# Redesigning an antibody against a Nitrosomonadales transporter

The target was a transporter from Nitrosomonadales, or possibly one domain of it: MGDIKKTASLPSLEGITLEVIVTRLSESMGWEAMAAVVPVRCFTHDPSIKSSLKFLRRTPWARKKVEQLYLQQAQGSVESDFSYRDRH

The starting antibody Fv, with its heavy (HC) and light (LC) chains each numbered sequentially, was: VH: EVQLLESGGGLVQPGGSLRLSCAASGFSSDWYMSSWVRQAPGKGLEWVSTILGKSSRTYDAESVKGRFTISRDNSKNTLYLQMNSLRAEDTAVYYCAKYSSWIDEDDRPQPEMPWGQGTLVTVSS VL: QSALTQPRSVSGSPGQSVTISCTGTRSNFGYFIFLSWYQQHPGKAPKVIIYDASIRPSGVPDRFSGSKSGNTASLTISGLQAEDEADYYCSAWDLFGLLFGGGTKVTVL

Predicted complex (target, then binder):
Amino acid sequence: MGDIKKTASLPSLEGITLEVIVTRLSESMGWEAMAAVVPVRCFTHDPSIKSSLKFLRRTPWARKKVEQLYLQQAQGSVESDFSYRDRH
Amino acid sequence: EVQLLESGGGLVQPGGSLRLSCAASGFSSDWYMSSWVRQAPGKGLEWVSTILGKSSRTYDAESVKGRFTISRDNSKNTLYLQMNSLRAEDTAVYYCAKYSSWIDEDDRPQPEMPWGQGTLVTVSS
Amino acid sequence: QSALTQPRSVSGSPGQSVTISCTGTRSNFGYFIFLSWYQQHPGKAPKVIIYDASIRPSGVPDRFSGSKSGNTASLTISGLQAEDEADYYCSAWDLFGLLFGGGTKVTVL
Repeated sequence: MGDIKKTASLPSLEGITLEVIVTRLSESMGWEAMAAVVPVRCFTHDPSIKSSLKFLRRTPWARKKVEQLYLQQAQGSVESDFSYRDRH
Repeated sequence: EVQLLESGGGLVQPGGSLRLSCAASGFSSDWYMSSWVRQAPGKGLEWVSTILGKSSRTYDAESVKGRFTISRDNSKNTLYLQMNSLRAEDTAVYYCAKYSSWIDEDDRPQPEMPWGQGTLVTVSS
Repeated sequence: QSALTQPRSVSGSPGQSVTISCTGTRSNFGYFIFLSWYQQHPGKAPKVIIYDASIRPSGVPDRFSGSKSGNTASLTISGLQAEDEADYYCSAWDLFGLLFGGGTKVTVL
């Protein structure tokens, strides 16, 4: 006699390293979009995983924002094509 | 202090067009979000459109998608909203609002979140 | 329908505290970023009074405080004063747009 629990699995940071977070965000949304939401120099000036990890590990407020962005994206927010309305 | 000034509102017939402008003074070029937000008479704030940072990515509320286009000209420090196919429901005061954060010497963000005073758009026959 | 739900109105007497809730209707509300509260007096533009859920900008009286827990954010006005009578909006960025709650009218009795 078992209970079947049907719960929506909410994403969490358990078992997820900061390196995985930054890698997934940079691949899914790109450095420019990350910088627009979390405005730190490591996303706008010669961005890389390595430089981002170095900064974020020392900077708790920025790390928290990056983690929040990751969770928001992973939470099942509709993955949208970013619309470009840009005339060059 | 950063100040925003909207202009371009007025009376227009349904189906018509207007172009709103938002000029910034004291503006840093590092604005990370620039938005148009409207408020119909006696109603609450309603998001209209946002343009992000240097990426030129835009987001539109469903009610204006395909009719309104947000843009900016960084050389003029000006945000725009091109409004086409206007409807009576678009009658509102249109505000521009910006979000910026500069980083102080302690690596802390110092957000600036100015709003303009608004420009009235009236869509009526 | 708004993804952020606020009560239509709250009221209090001078010197009392009032709290305004902002409840997310989406399962990912706890992860929204740029959660902010705006104060708007009649005929005036909105003014930010809380950003990032709990931080007061310079110049905002310390009787304004914000918090977020689970699916609900709260704005508390302690020591209520007549000039606090205004409309208050919560707002957050959800990757698709800037969301606003429906607004709460604060009345000082």

All structures and binding changes described here came from computational prediction rather than measurement.

1. HC Ser55His and HC Arg57Val, both in CDR-H2, reduced predicted binding relative to the starting design. Neither antibody could be placed reliably on the target, so no contacts could explain the difference. The starting design remained the current lead.

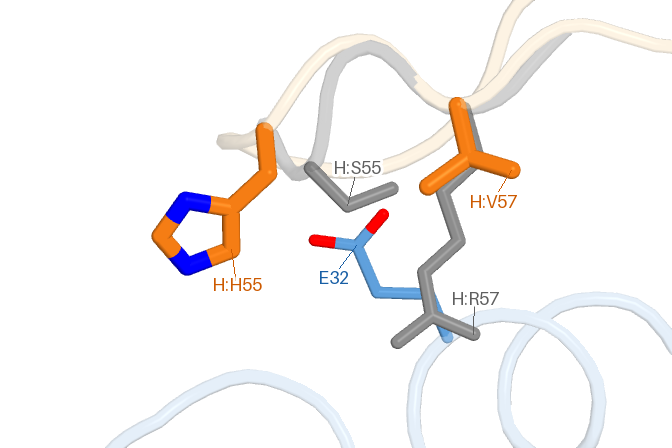
HC Ser55His and Arg57Val near target Glu32, with the old binder overlaid on the new pose (old side chains gray, new ones orange, target residues blue). Dashes in these pictures mark polar contacts in a single prediction; some don't hold up in repeat predictions, and the text doesn't count them.

2. With LC Asn28Asp, Trp93Lys and Asp94Tyr, predicted binding was greatly improved, and a credible pose emerged. In CDR-L1, LC Asp28 lay against target Gln75. In CDR-L3, LC Lys93 hydrogen-bonded to the backbone of target Val37 and used its own backbone to bond with target Gln72, while LC Tyr94 rested on target Gln72 and Phe82. A slender lysine may have reached a backbone carbonyl more easily than tryptophan could, but no replacement was tested alone. All three were carried forward.

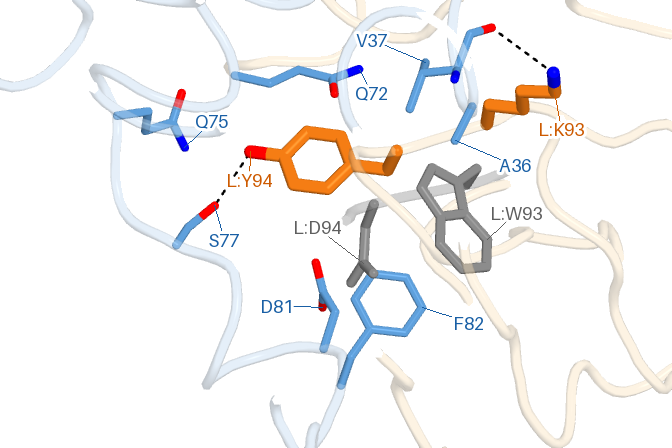
LC Trp93Lys and Asp94Tyr among target residues including Val37, Gln72 and Phe82.

3. HC Ser56Pro with Arg57Tyr was predicted to be harmful. HC Arg57 had formed a hydrogen bond to the backbone of target Met29 and a salt bridge with target Asp86; tyrosine instead leaned on target Arg87. HC Pro56 lost serine's faint contact with that arginine. Giving up the polar interactions, or stiffening the loop, probably outweighed new contacts between HC Tyr32 and target Ala35 and Thr44.

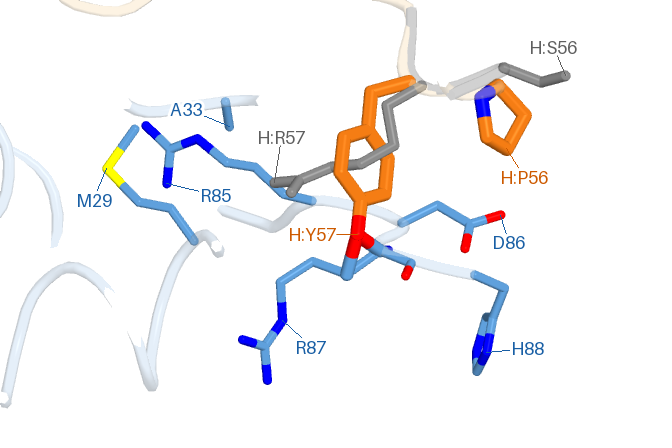
HC Ser56Pro and Arg57Tyr near target Met29, Asp86 and Arg87.

4. Pairing HC Lys54Tyr with LC Tyr94Asn reduced predicted binding. HC Tyr54 reached more of the target than lysine had, meeting Glu32, Ala35, Ala36 and Thr44. However, the smaller LC Asn94 kept target Phe82 while losing Gln72. The pose shifted, creating salt bridges elsewhere but separating HC Leu52, HC Arg57 and LC Ser27 from target Ala33, Met29 and Leu10, respectively. The gains apparently did not cover the losses.

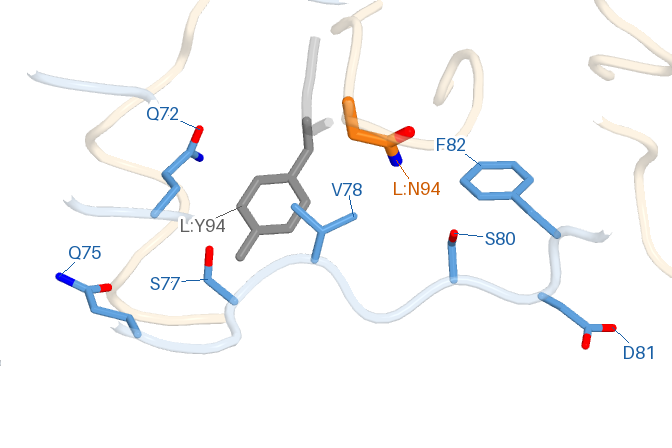
LC Tyr94Asn beside target residues including Gln72 and Phe82.

5. HC Ser101Pro and Ile103Met, in CDR-H3, were predicted to be helpful. HC Pro101 grazed target Pro39, where serine had made no lasting contact, and HC residue 103 moved from target Pro39 to Val40 and Arg41. HC Tyr32 gained target Ala35 and Thr44, and LC Lys93 bonded to the backbone of target Ala36, although HC Arg57 lost its salt bridge. Proline may have steadied the loop in a useful shape. Both replacements joined the current lead.

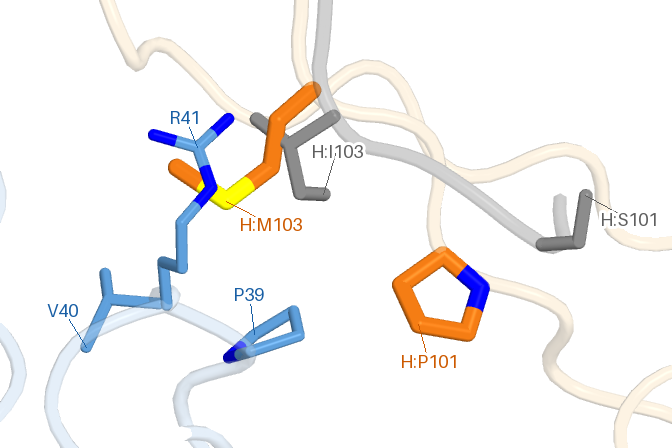
HC Ser101Pro and Ile103Met with target Pro39, Val40 and Arg41.

6. LC Tyr31Gly and Phe32Tyr sharply reduced predicted binding. LC Tyr31 had nestled against target Leu10 and Leu71 and hydrogen-bonded to the backbone of target Pro11. Glycine retained only the backbone bond to target Gln72. Either ring at LC position 32 merely skimmed the target, making the missing ring at 31 the likelier cause. As the pose moved, LC Gly30 also lost its bond to target Gln68, and LC Ile33 left target Lys65.

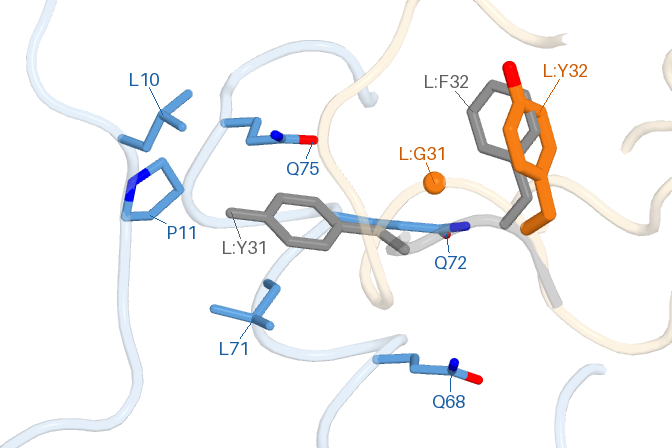
LC Tyr31Gly and Phe32Tyr near target Leu10, Pro11, Leu71 and Gln72.

7. After HC Tyr59Phe and LC Phe34Tyr, predicted binding was essentially unchanged. HC Phe59 kept target Tyr84 and added Asp86. LC Tyr34 stayed against target Lys65 but exchanged Pro39 for Val37, hydrogen-bonding to its backbone. In the shifted pose, LC Lys93 lost its bonds to target Ala36 and Val37, suggesting a trade with no net benefit. The current lead stayed in place.

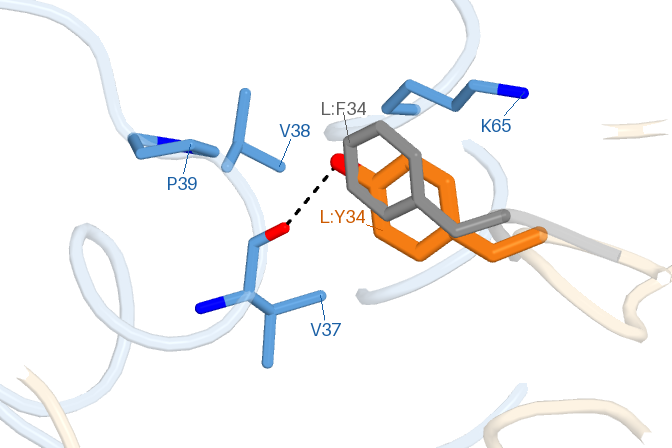
LC Phe34Tyr with target Val37, Val38, Pro39 and Lys65.

8. The variant carrying HC Lys54Leu and LC Phe34Met was predicted to be harmful. HC Leu54 preserved lysine's contacts with target Glu32, whereas LC Met34 held target Pro39 but lost Lys65. The antibody shifted, breaking hydrogen bonds from HC Gly53 to target Glu32 and from LC Lys93 to target Val37. Since tyrosine had been tolerated at LC position 34, a flat ring may have spanned this surface better than flexible methionine.

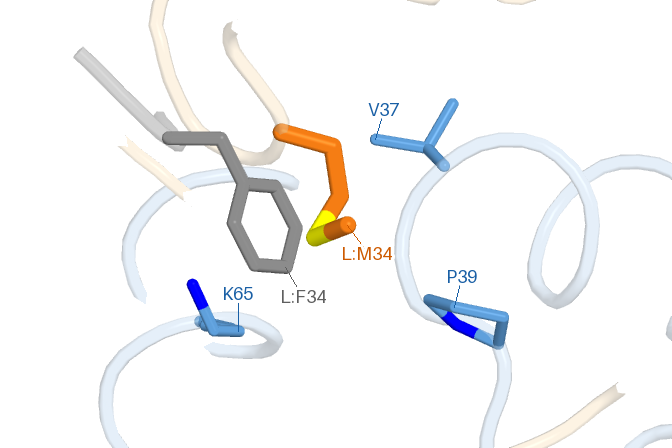
LC Phe34Met with target Val37, Pro39 and Lys65.

9. Together, HC Leu52Ala, HC Gly53Val and LC Phe96Tyr greatly reduced predicted binding. HC Ala52 gave up leucine's contact with target Ala33, and HC Val53 lacked glycine's backbone bond to target Glu32. LC Phe96 had covered target Met29, Ala33 and Val37; in the altered pose, tyrosine met Ala33 and Ala36. Lost hydrophobic contact, crowding by valine and a hydroxyl on a nonpolar patch were all plausible causes.

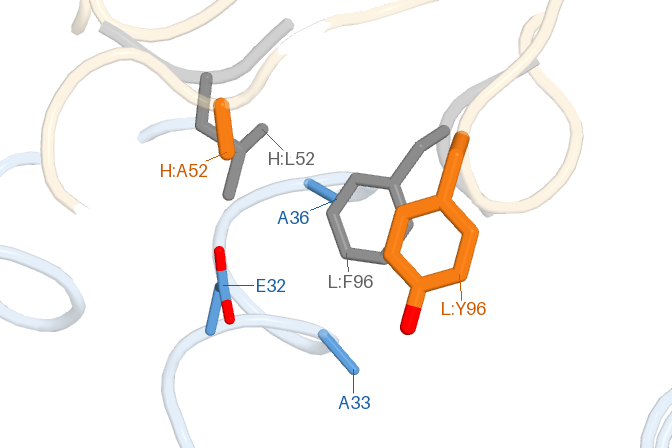
LC Phe96Tyr and HC Leu52Ala near target Glu32, Ala33 and Ala36, with the old binder overlaid on the new pose.

10. HC Met33Ile plus LC Tyr94Trp was predicted to be harmful. HC Ile33 still touched target Ala36, and LC Trp94 kept target Gln72 while adding Gln75, so the local contacts offered little explanation. The pose changed, however, and despite gains elsewhere HC Tyr32 came away from target Ala35 and Thr44, which may have mattered.

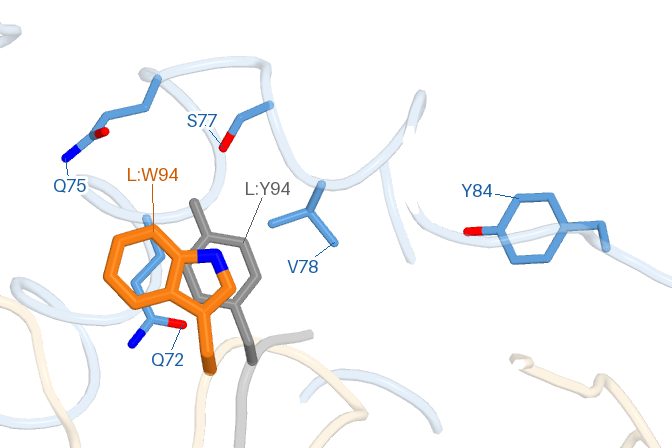
LC Tyr94Trp among target residues including Gln72 and Gln75.

11. HC Tyr32Glu and Asp107Ser left predicted binding about the same. HC Glu32 abandoned tyrosine's contacts with target Ala35, Pro39 and Thr44. HC Ser107 only brushed target Trp61, where aspartate had formed a salt bridge with target Arg41 and touched Phe55. The pose adjusted, and those interactions appeared dispensable, weakening the case for blaming HC Tyr32's lost contacts in the previous variant. Neither replacement was kept.

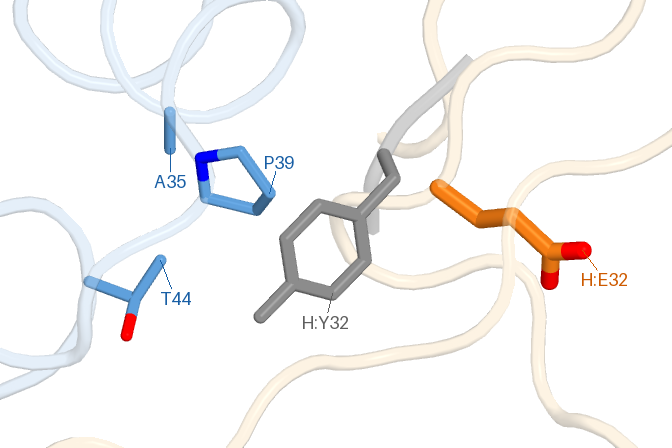
HC Tyr32Glu with target Ala35, Pro39 and Thr44.

12. LC Tyr31Phe and Ile33Leu improved predicted binding. Lacking the hydroxyl, LC Phe31 lost the hydrogen bond to target Pro11, but it now fitted against target Pro11 and Gln72 as well as Leu10 and Leu71. Its backbone bond to Gln72 survived. LC Leu33 met the same target residues as isoleucine had: Lys65, Gln68, Leu69 and Gln72. A better nonpolar fit at either position could have explained the gain. This variant became the current lead.

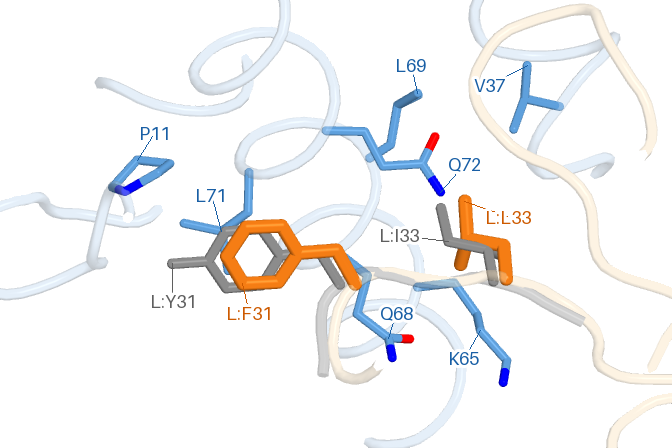
LC Tyr31Phe and Ile33Leu near target Pro11, Lys65, Gln68, Leu69, Leu71 and Gln72.

13. HC Asp107Ser with LC Phe96Val was predicted to be harmless, though it brought no gain. Both residues at HC position 107 only grazed target Trp61. LC Val96 loosened the contacts with target Met29, Ala33 and Val37, while LC Lys93 settled against Val37, perhaps compensating. A smaller hydrophobic residue thus seemed sufficient at LC position 96. The current lead was retained.

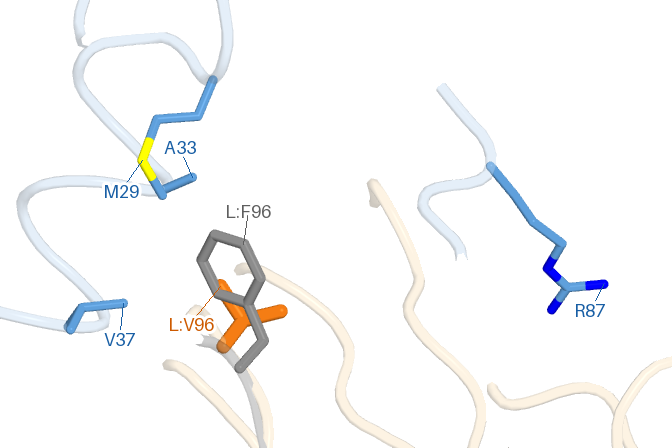
LC Phe96Val with target Met29, Ala33, Val37 and Arg87.

14. With HC Met33Ala and Ser56Gly, predicted binding was effectively unchanged. HC Ala33 scarcely reached target Ala36, on which methionine had rested, and neither residue at HC position 56 engaged the target consistently. Although the pose moved, both original side chains appeared to contribute little. The variant was not adopted.

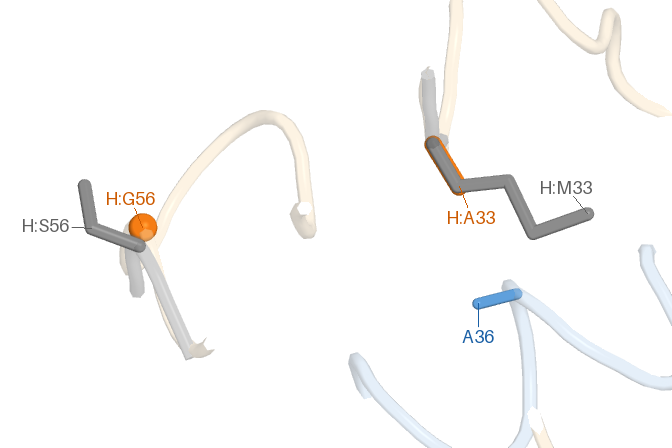
HC Met33Ala and Ser56Gly with target Ala36.

15. HC Met33Ala and Met103Ile were predicted to be harmless, without improving on the current lead. HC Ala33 again drew back from target Ala36. HC Met103 had by now only skimmed target Pro39 and Arg41; the restored isoleucine formed a backbone-to-backbone bond with Pro39 and lay against target Pro39, Val40 and Trp61, while HC Arg108 lost Trp61. This tolerance hinted that proline had mattered more in variant 5, without proving it. Neither replacement was carried forward.

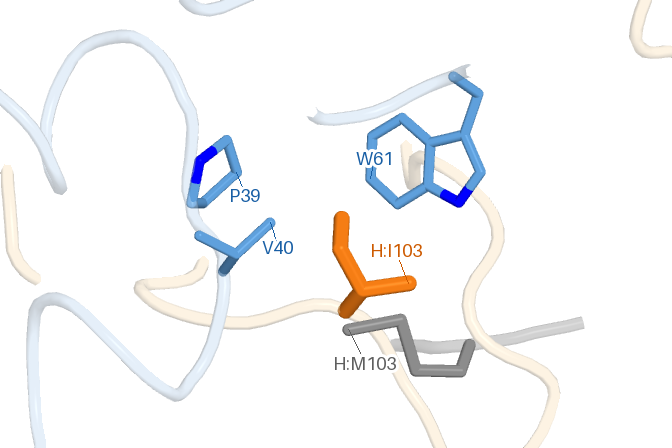
HC Met103Ile near target Pro39, Val40 and Trp61, with the old binder overlaid on the new pose.

The best design was variant 12, whose predicted binding was greatly improved over the start and whose interface was modelled with confidence. It combined HC Ser101Pro and Ile103Met with LC Asn28Asp, Tyr31Phe, Ile33Leu, Trp93Lys and Asp94Tyr.

Its sequence was: VH: EVQLLESGGGLVQPGGSLRLSCAASGFSSDWYMSSWVRQAPGKGLEWVSTILGKSSRTYDAESVKGRFTISRDNSKNTLYLQMNSLRAEDTAVYYCAKYSPWMDEDDRPQPEMPWGQGTLVTVSS VL: QSALTQPRSVSGSPGQSVTISCTGTRSDFGFFLFLSWYQQHPGKAPKVIIYDASIRPSGVPDRFSGSKSGNTASLTISGLQAEDEADYYCSAKYLFGLLFGGGTKVTVL

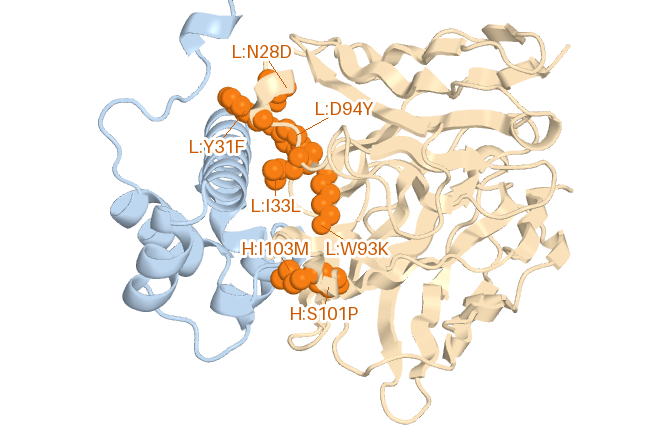
The final complex, with the target pale blue, the binder pale orange and side chains that differ from the start as orange spheres.

Against this target, the predictions favored a hydrophobic CDR-L1 along the helix bearing target Lys65 to Gln72. That meant phenylalanine at LC 31, leucine at LC 33 and an aromatic ring at LC 34, with LC Asp52 nearby to pair with target Lys65. In CDR-L3, they favored lysine at LC 93 to reach the backbone of target Ala36 and Val37, tyrosine at LC 94 against target Gln72, and a nonpolar residue at LC 96.

On the heavy chain, the favored design kept Leu52 against target Ala33, the backbone of HC 53 to 55 bonded to target Glu32, and HC Arg57 bonded to target Met29. Prolines at HC 101 and 109 rested on target Pro39. HC positions 32, 33, 56, 103 and 107 each tolerated at least one alternative.

Because replacements always came in groups, the warnings remained inferences. The predictions argued most strongly against stripping the ring from LC 31 and against altering HC Leu52 and Gly53 while adding a hydroxyl at LC 96. They also disfavored variants that removed HC Arg57, put methionine at LC 34, or exchanged LC Tyr94 for asparagine or tryptophan, even when new contacts appeared elsewhere.